Tuning a minibinder against an ASCH domain

The target is an ASCH domain-containing protein from the TACK group.

Target sequence: MGKRRSKITFSLFEPIKYLIENEEVYTIRPQRSKVIDENGVYIYYKGMRIGKGKKERVGSVARLGKWKVIKKDKTVVDLDEFVDKSGFKTVKDWIKAVITVNKRMPAFLQLYRVVVEELDYEKDELLKALIGLEKEGGSENDRKM

Starting binder sequence: SEEELIELAETASPEEFEEFMPLFDEGLEENGDNLSAAEIAEIYQKALEELLRRRKAREAAKQ

Structure prediction before any mutation:
Amino acid sequence: MGKRRSKITFSLFEPIKYLIENEEVYTIRPQRSKVIDENGVYIYYKGMRIGKGKKERVGSVARLGKWKVIKKDKTVVDLDEFVDKSGFKTVKDWIKAVITVNKRMPAFLQLYRVVVEELDYEKDELLKALIGLEKEGGSENDRKM
Amino acid sequence: SEEELIELAETASPEEFEEFMPLFDEGLEENGDNLSAAEIAEIYQKALEELLRRRKAREAAKQ
């Protein structure tokens, strides 16, 4: 059992675009016991590897979808504080995305900060590739029905 | 009660989740744009309360 980077996968374009452009993003995920911070993460979008990074836990998100962040020092802040660095335009869009992707009413969530260490490609090339993946994802141009 | 809502959220079936989402979406649409996290939390809780009422009604109908 060698030490390996874990994976973090983005399924929505707006957060991954923000991450590529700004080299950081805040994301909400279910708590997982196997997060290995020391080795970092490989970053993926819909199966395409984007690069390498780090995932840092900022705090837990309060129960019953109160959408408050409880930091390690017990300070409580609103999720609104982080939305400008989430890739979403509004807290509404962010929370809907979290619930929809999880396909469950989440009881235990964590707020992470993901930072890019190294991108596999130039930013412009990467963004073009990601836009191409979005167009192939069943837009009006899907002719292979 | 809060304890019942927590239990509902933790034990909800996939079918109950599918029932929850329209309730939550309707609440979000009725309250407009630029909602704060606190306002969304209230809408979320109201959707859970409605789902709980429906769960209890189904349980009563089986007995």

The structures and binding effects described here may be plausible, but all are computed and none is measured.

The first round tries F24K in the binder's second helix, where the phenylalanine rests against the target's I95 and I99. The predicted effect on binding is strongly detrimental. The variant cannot be placed reliably on the target, probably because a charged lysine is a poor partner for the hydrophobic isoleucines. The starting design remains the incumbent, the best design so far.

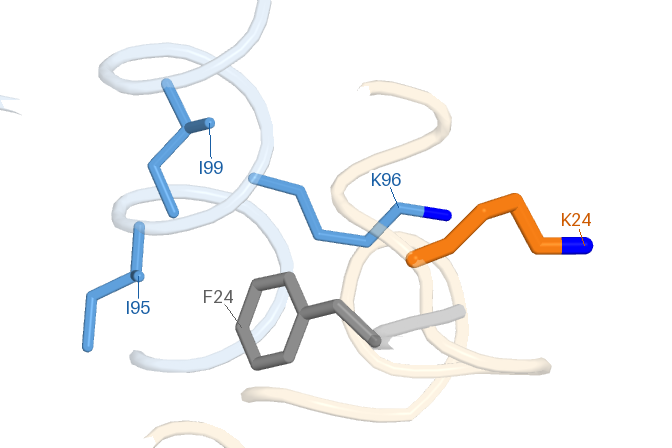
F24K laid onto the earlier design's pose near I95, K96 and I99, with the old side chain gray, the new one orange and target residues blue. Each close-up shows one of several predicted models, with close polar atoms joined by dashes; a bond that most other predictions lack is treated as absent in the text.

Next is A9M in the first helix, where the alanine touches the target's M105. Predicted binding improves, and this variant becomes the incumbent. The methionine keeps M105 and also reaches the target's L64 and A107, so its long, flexible side chain likely covers nonpolar surface that alanine leaves open.

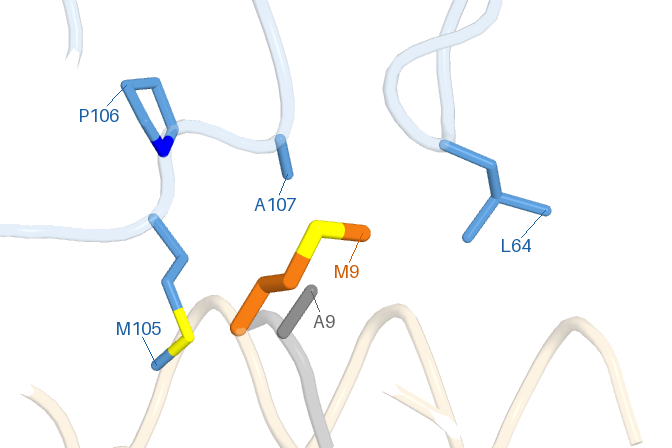
A9M with the target's L64, M105, P106 and A107.

One turn back, I6L changes an isoleucine that leans on the target's L64. The variant is predicted to preserve affinity, and the incumbent stays. Leucine holds on to L64 and adds the target's R63, but exchanging such similar side chains seems to matter little here.

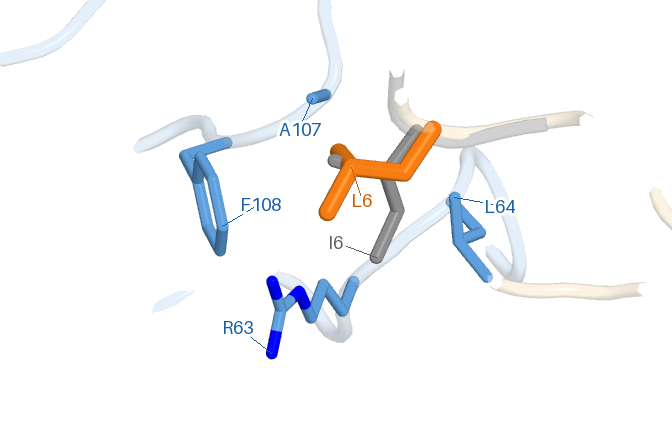
I6L with the target's R63, L64, A107 and F108.

In the third helix, L48D replaces a leucine that lies against the target's M105. Its modelled association is heavily disfavored relative to the incumbent, and no dependable binding position emerges. Aspartate probably pays a steep price for shedding water beside a methionine that cannot compensate its charge.

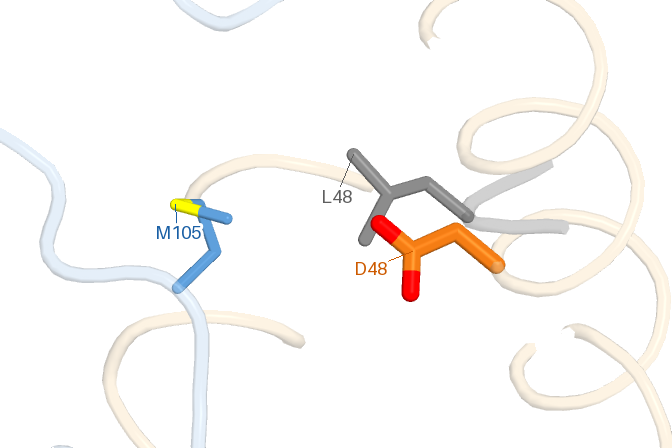
L48D with the target's M105.

I40V trims a third-helix residue that touches the target's V91, K92 and I95. The computed effect on binding is favorable, so V40 joins M9 in the incumbent. Valine keeps K92 and I95, while the binder's A37 picks up V91, its A41 meets the target's W67, and its Q45 hydrogen-bonds to the backbone of the target's L64. The smaller side chain may let the helix settle more snugly.

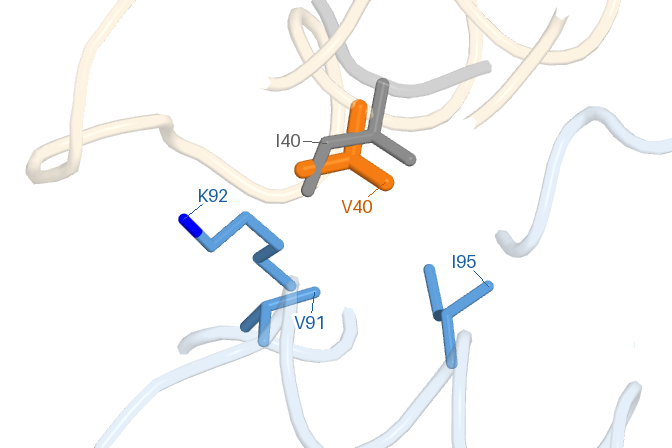
I40V with the target's V91, K92 and I95.

Farther along that helix, R55W changes an arginine with no lasting contact to the target. Predicted binding suffers badly, and the change is dropped. Tryptophan makes no lasting contact either. The binder's L5 gains the target's L64 and its Q45 loses the hydrogen bond, but the contacts do not explain so large a decline.

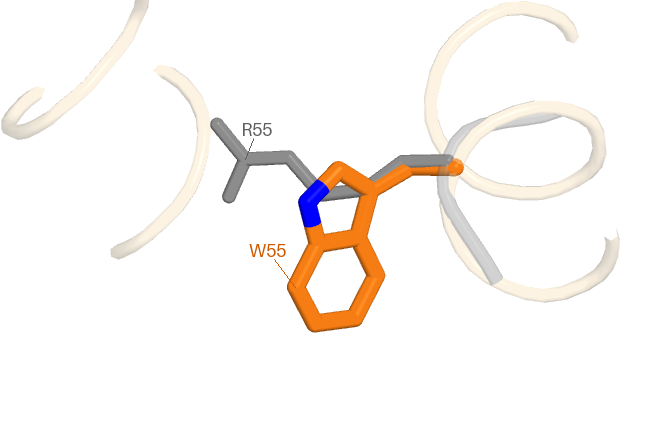
R55W, with no target residue close enough to draw.

Q45L replaces the glutamine that bonds to the backbone of the target's L64. The variant is predicted to enhance affinity and becomes the incumbent, carrying M9, V40 and L45. The binder shifts on the target, and the leucine settles against V69. The binder's Y44 gains V69 and M105, and its A37 gains a backbone hydrogen bond to W67, while its E2, I6 and M9 leave L64. Trading a polar contact for a hydrophobic one appears to favor a better seat for the whole third helix.

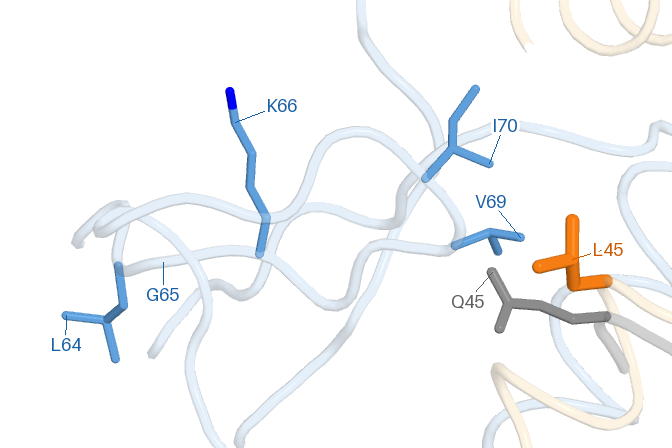
Q45L with the target's L64, G65, K66, V69 and I70.

F20Y adds a hydroxyl to a second-helix ring that touches the target's M105. The predicted association is strongly disfavored, and the incumbent stands. Tyrosine still meets M105, but the binder's A37 loses its bond to W67, and its Y44 loses both V69 and a hydrogen bond to the backbone of the target's P106. The hydroxyl may fit poorly in these nonpolar surroundings and nudge the neighboring helix.

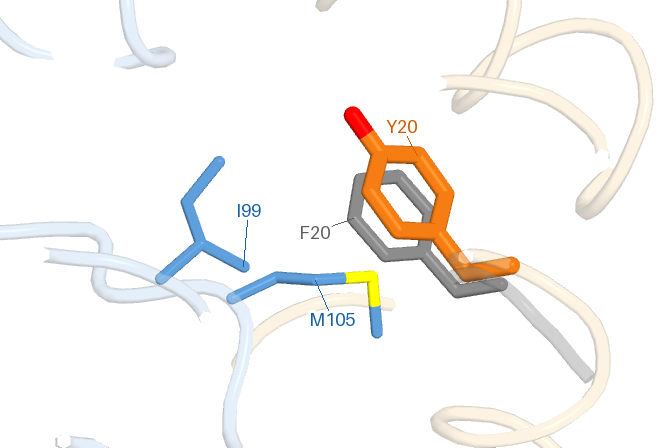
F20Y with the target's I99 and M105.

A12W alters the loop after the first helix, where alanine only grazes the target's M105. The modelled effect on binding is severely detrimental, so alanine stays. Tryptophan reaches the target's R104, but the binder's F17 and F20 both come off M105, and the A37 bond to W67 goes. The bulky ring probably crowds out better contacts than it adds.

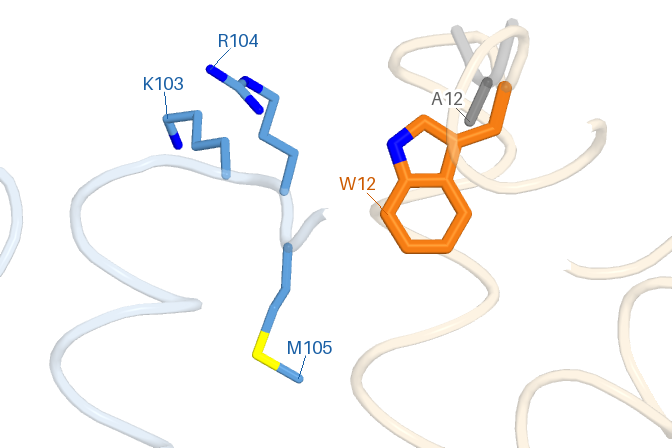
A12W with the target's K103, R104 and M105.

L28V shortens a second-helix leucine that rests on the target's K92. Predicted binding suffers greatly, and the change is discarded. Valine still touches K92, but the binder moves, its Y44 and L45 leave V69, and its A37 loses the W67 bond. Valine branches close to the backbone and suits helices less well than leucine, so shape or reach may be the problem.

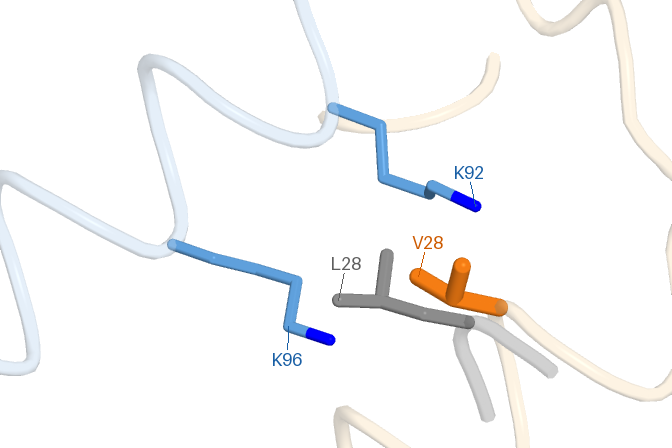
L28V with the target's K92 and K96.

M9L revisits the methionine that now touches the target's M105 and A107. The variant is predicted to lower affinity sharply, and the incumbent holds. Leucine keeps M105 but exchanges A107 for L64, which the binder's E2 and I6 also rejoin. Its Y44 loses V69 and M105, and the A37 bond to W67 disappears. Being hydrophobic seems insufficient here, perhaps because leucine lacks methionine's reach.

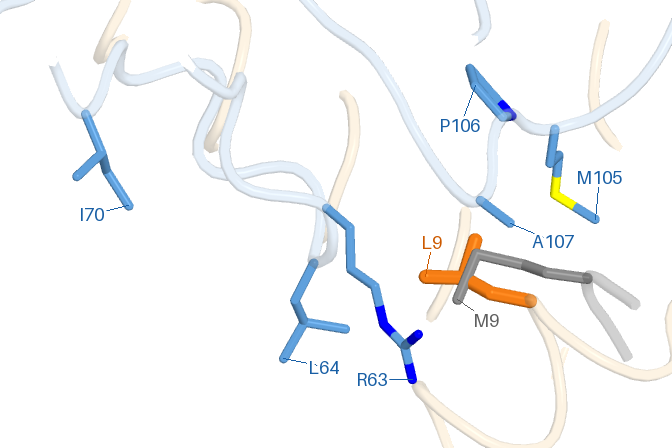
M9L with the target's R63, L64, I70, M105, P106 and A107.

M9W puts a larger residue in place of the same methionine, beside the target's M105 and A107. Its modelled association is on par with the incumbent, which keeps M9. Tryptophan retains both partners and adds V69, I70 and P106, while the binder's E2 forms a salt bridge with the target's K71. This fits the idea that reaching A107 matters, though the extra contacts bring no clear gain.

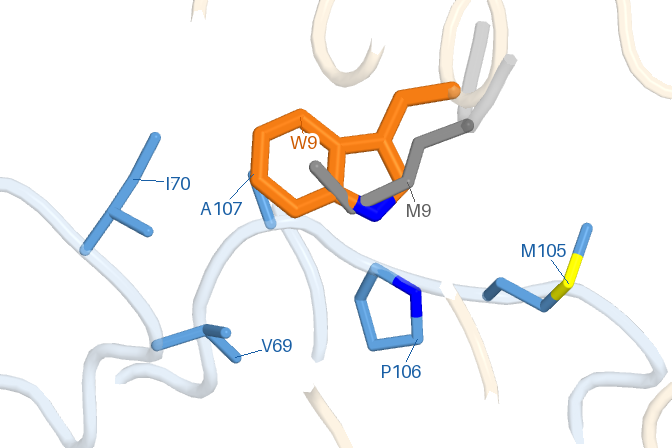
M9W with the target's V69, I70, M105, P106 and A107.

L28T returns to the leucine against the target's K92. The predicted effect on binding is strongly detrimental, and leucine stays. Threonine keeps K92, but the binder again loses the A37 bond to W67 and the L45 contact with V69. Since nonpolar valine fares poorly too, the short, branched shape they share is a likelier cause than the hydroxyl.

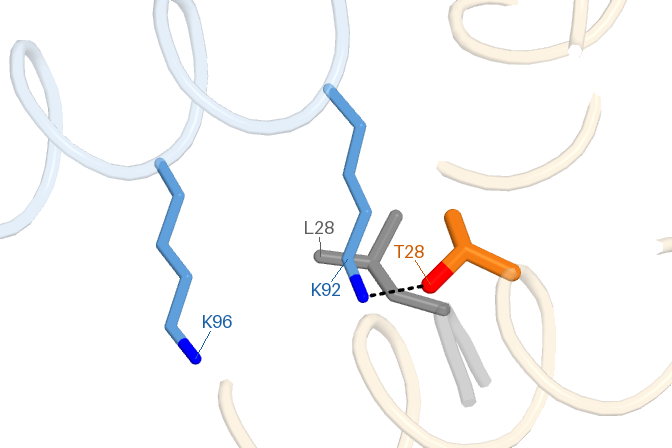
L28T with the target's K92 and K96.

A41R enlarges a third-helix alanine that sits against the target's W67. Computed binding suffers heavily, and the change is set aside. Arginine touches W67 and K66, but the binder's A37 loses its W67 bond and its contact with L79. The long side chain may prop the helix away, and a positive charge near the target's lysines is unlikely to help.

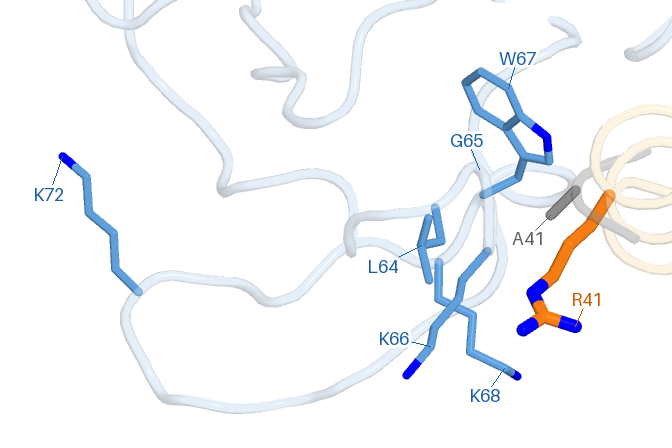
A41R with the target's L64, G65, K66, W67, K68 and K72.

A37S changes an alanine that touches the target's L79 and makes backbone hydrogen bonds with W67 and D80. The variant is predicted to preserve affinity, so the incumbent is unchanged. Serine keeps all of these and adds hydrogen bonds to the target's D78 and the backbone of L79. The new bonds may merely replace ones made with water.

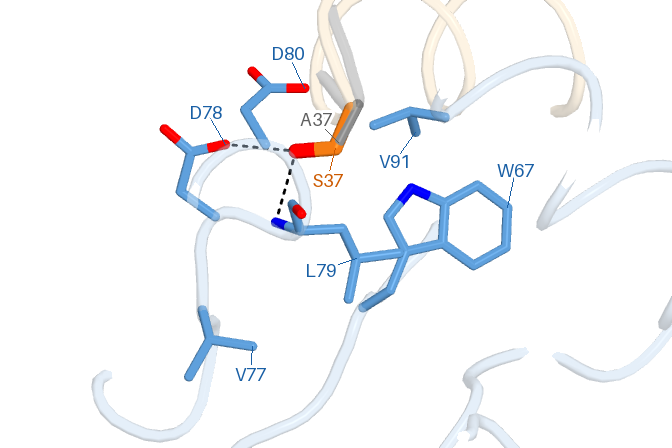
A37S with the target's W67, V77, D78, L79, D80 and V91.

L45E puts a charge where leucine meets the target's V69. The predicted association is strongly disfavored relative to the incumbent. Glutamate forms a salt bridge with the target's K66 and the binder shifts, with its E2 and M9 back on L64, its Y44 off V69 and M105, and its A37 no longer bonded to W67. The salt bridge apparently cannot replace the hydrophobic anchor.

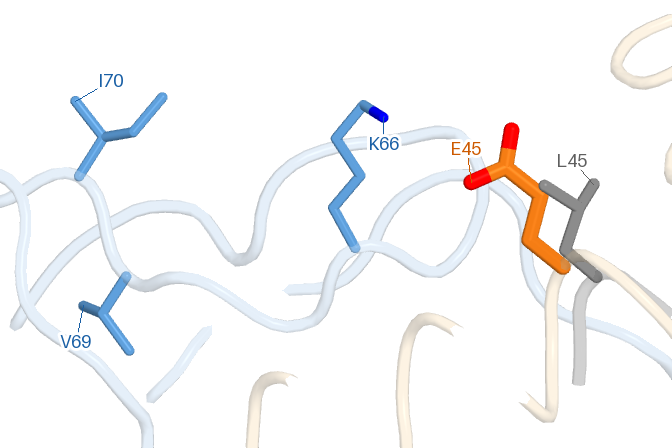
L45E with the target's K66, V69 and I70.

L51Y replaces a third-helix leucine touching the target's M105. The modelled effect on binding is neutral, and the incumbent stays. Tyrosine has no persistent target contact, and the binder's F17 also leaves M105, but its L8 moves onto M105 and its F24 meets I99. Those gains may offset the losses.

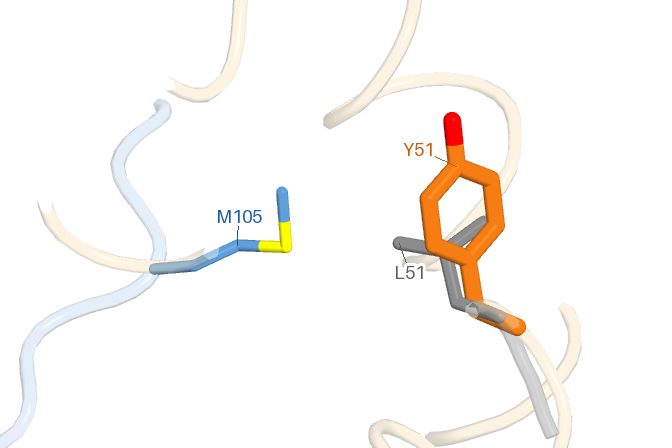
L51Y with the target's M105.

A41M tries an uncharged replacement for the alanine against the target's W67. Predicted binding suffers, so alanine stays. Methionine touches the target's L64 and I95 instead, while the binder's A37 loses its W67 bond, its Y44 leaves W67 and its L45 leaves V69. Taken with arginine, this suggests that size itself is a problem here.

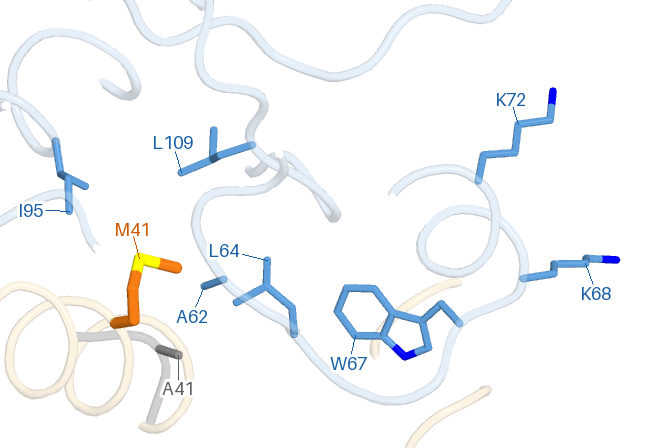
A41M with the target's A62, L64, W67, K68, K72, I95 and L109.

L45A cuts back the leucine on the target's V69. The variant is predicted to lower affinity greatly and is not kept. Alanine only brushes L64 and G65, and the binder shifts, its first helix returning to L64. Its A37 loses the W67 bond, and its Y44 loses V69 and the P106 bond. Like glutamine and glutamate, alanine seems unable to hold the helix against V69.

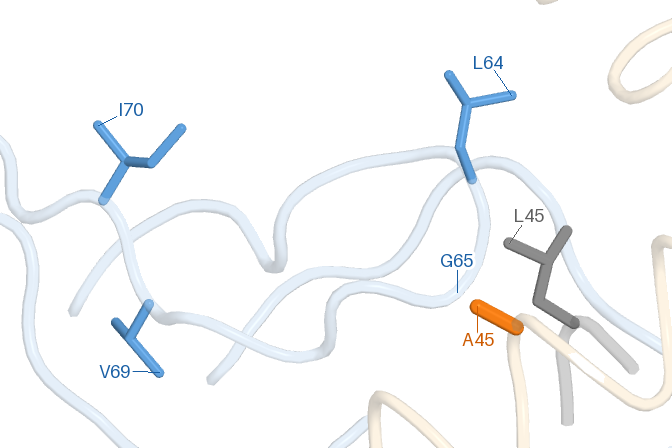
L45A with the target's L64, G65, V69 and I70.

The best design overall carries A9M, I40V and Q45L. It is predicted to bind far better than the starting design, with a confidently modelled interface.

Final binder sequence: SEEELIELMETASPEEFEEFMPLFDEGLEENGDNLSAAEVAEIYLKALEELLRRRKAREAAKQ

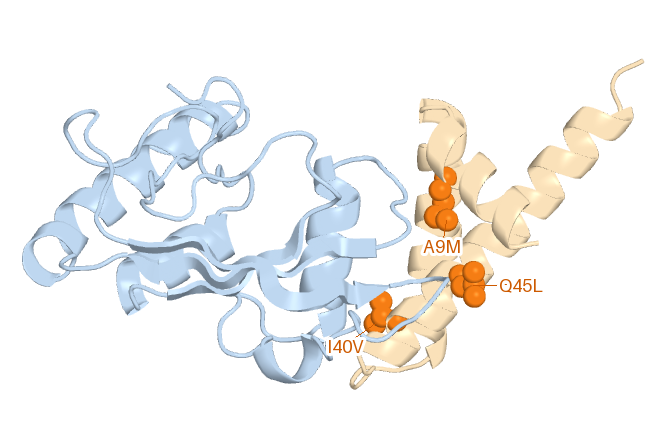
The final complex, with the target pale blue, the binder pale orange and the side chains that differ from the start as orange spheres.

The predictions favor a binder that surrounds the target's M105 with nonpolar side chains, here M9, F17, F20, L48 and L51, along with the ring of Y44. Position 9 needs enough reach for the target's A107, which methionine or tryptophan supplies. They also favor leucine at 45 against the target's V69, with the binder's Y44 spanning W67, V69, I99 and M105 and bonding to the backbone of P106.

The rest of the third helix does best with small residues: valine at 40 against the target's K92 and I95, alanine at 41 against W67, and alanine or serine at 37, where backbone hydrogen bonds reach W67 and D80. In the second helix, leucine at 28 is preferred against K92, near the untested salt bridge from the binder's D25 to the target's K96.

The predictions argue against lysine at binder position 24, aspartate at 48, tyrosine at 20, bulk at 12 or 41, short branched residues at 28, leucine at 9, small or polar residues at 45, and tryptophan at 55. Extra contacts alone do not ensure better predicted binding, and changes that cost the bond between the binder's A37 and the target's W67 consistently fare worse.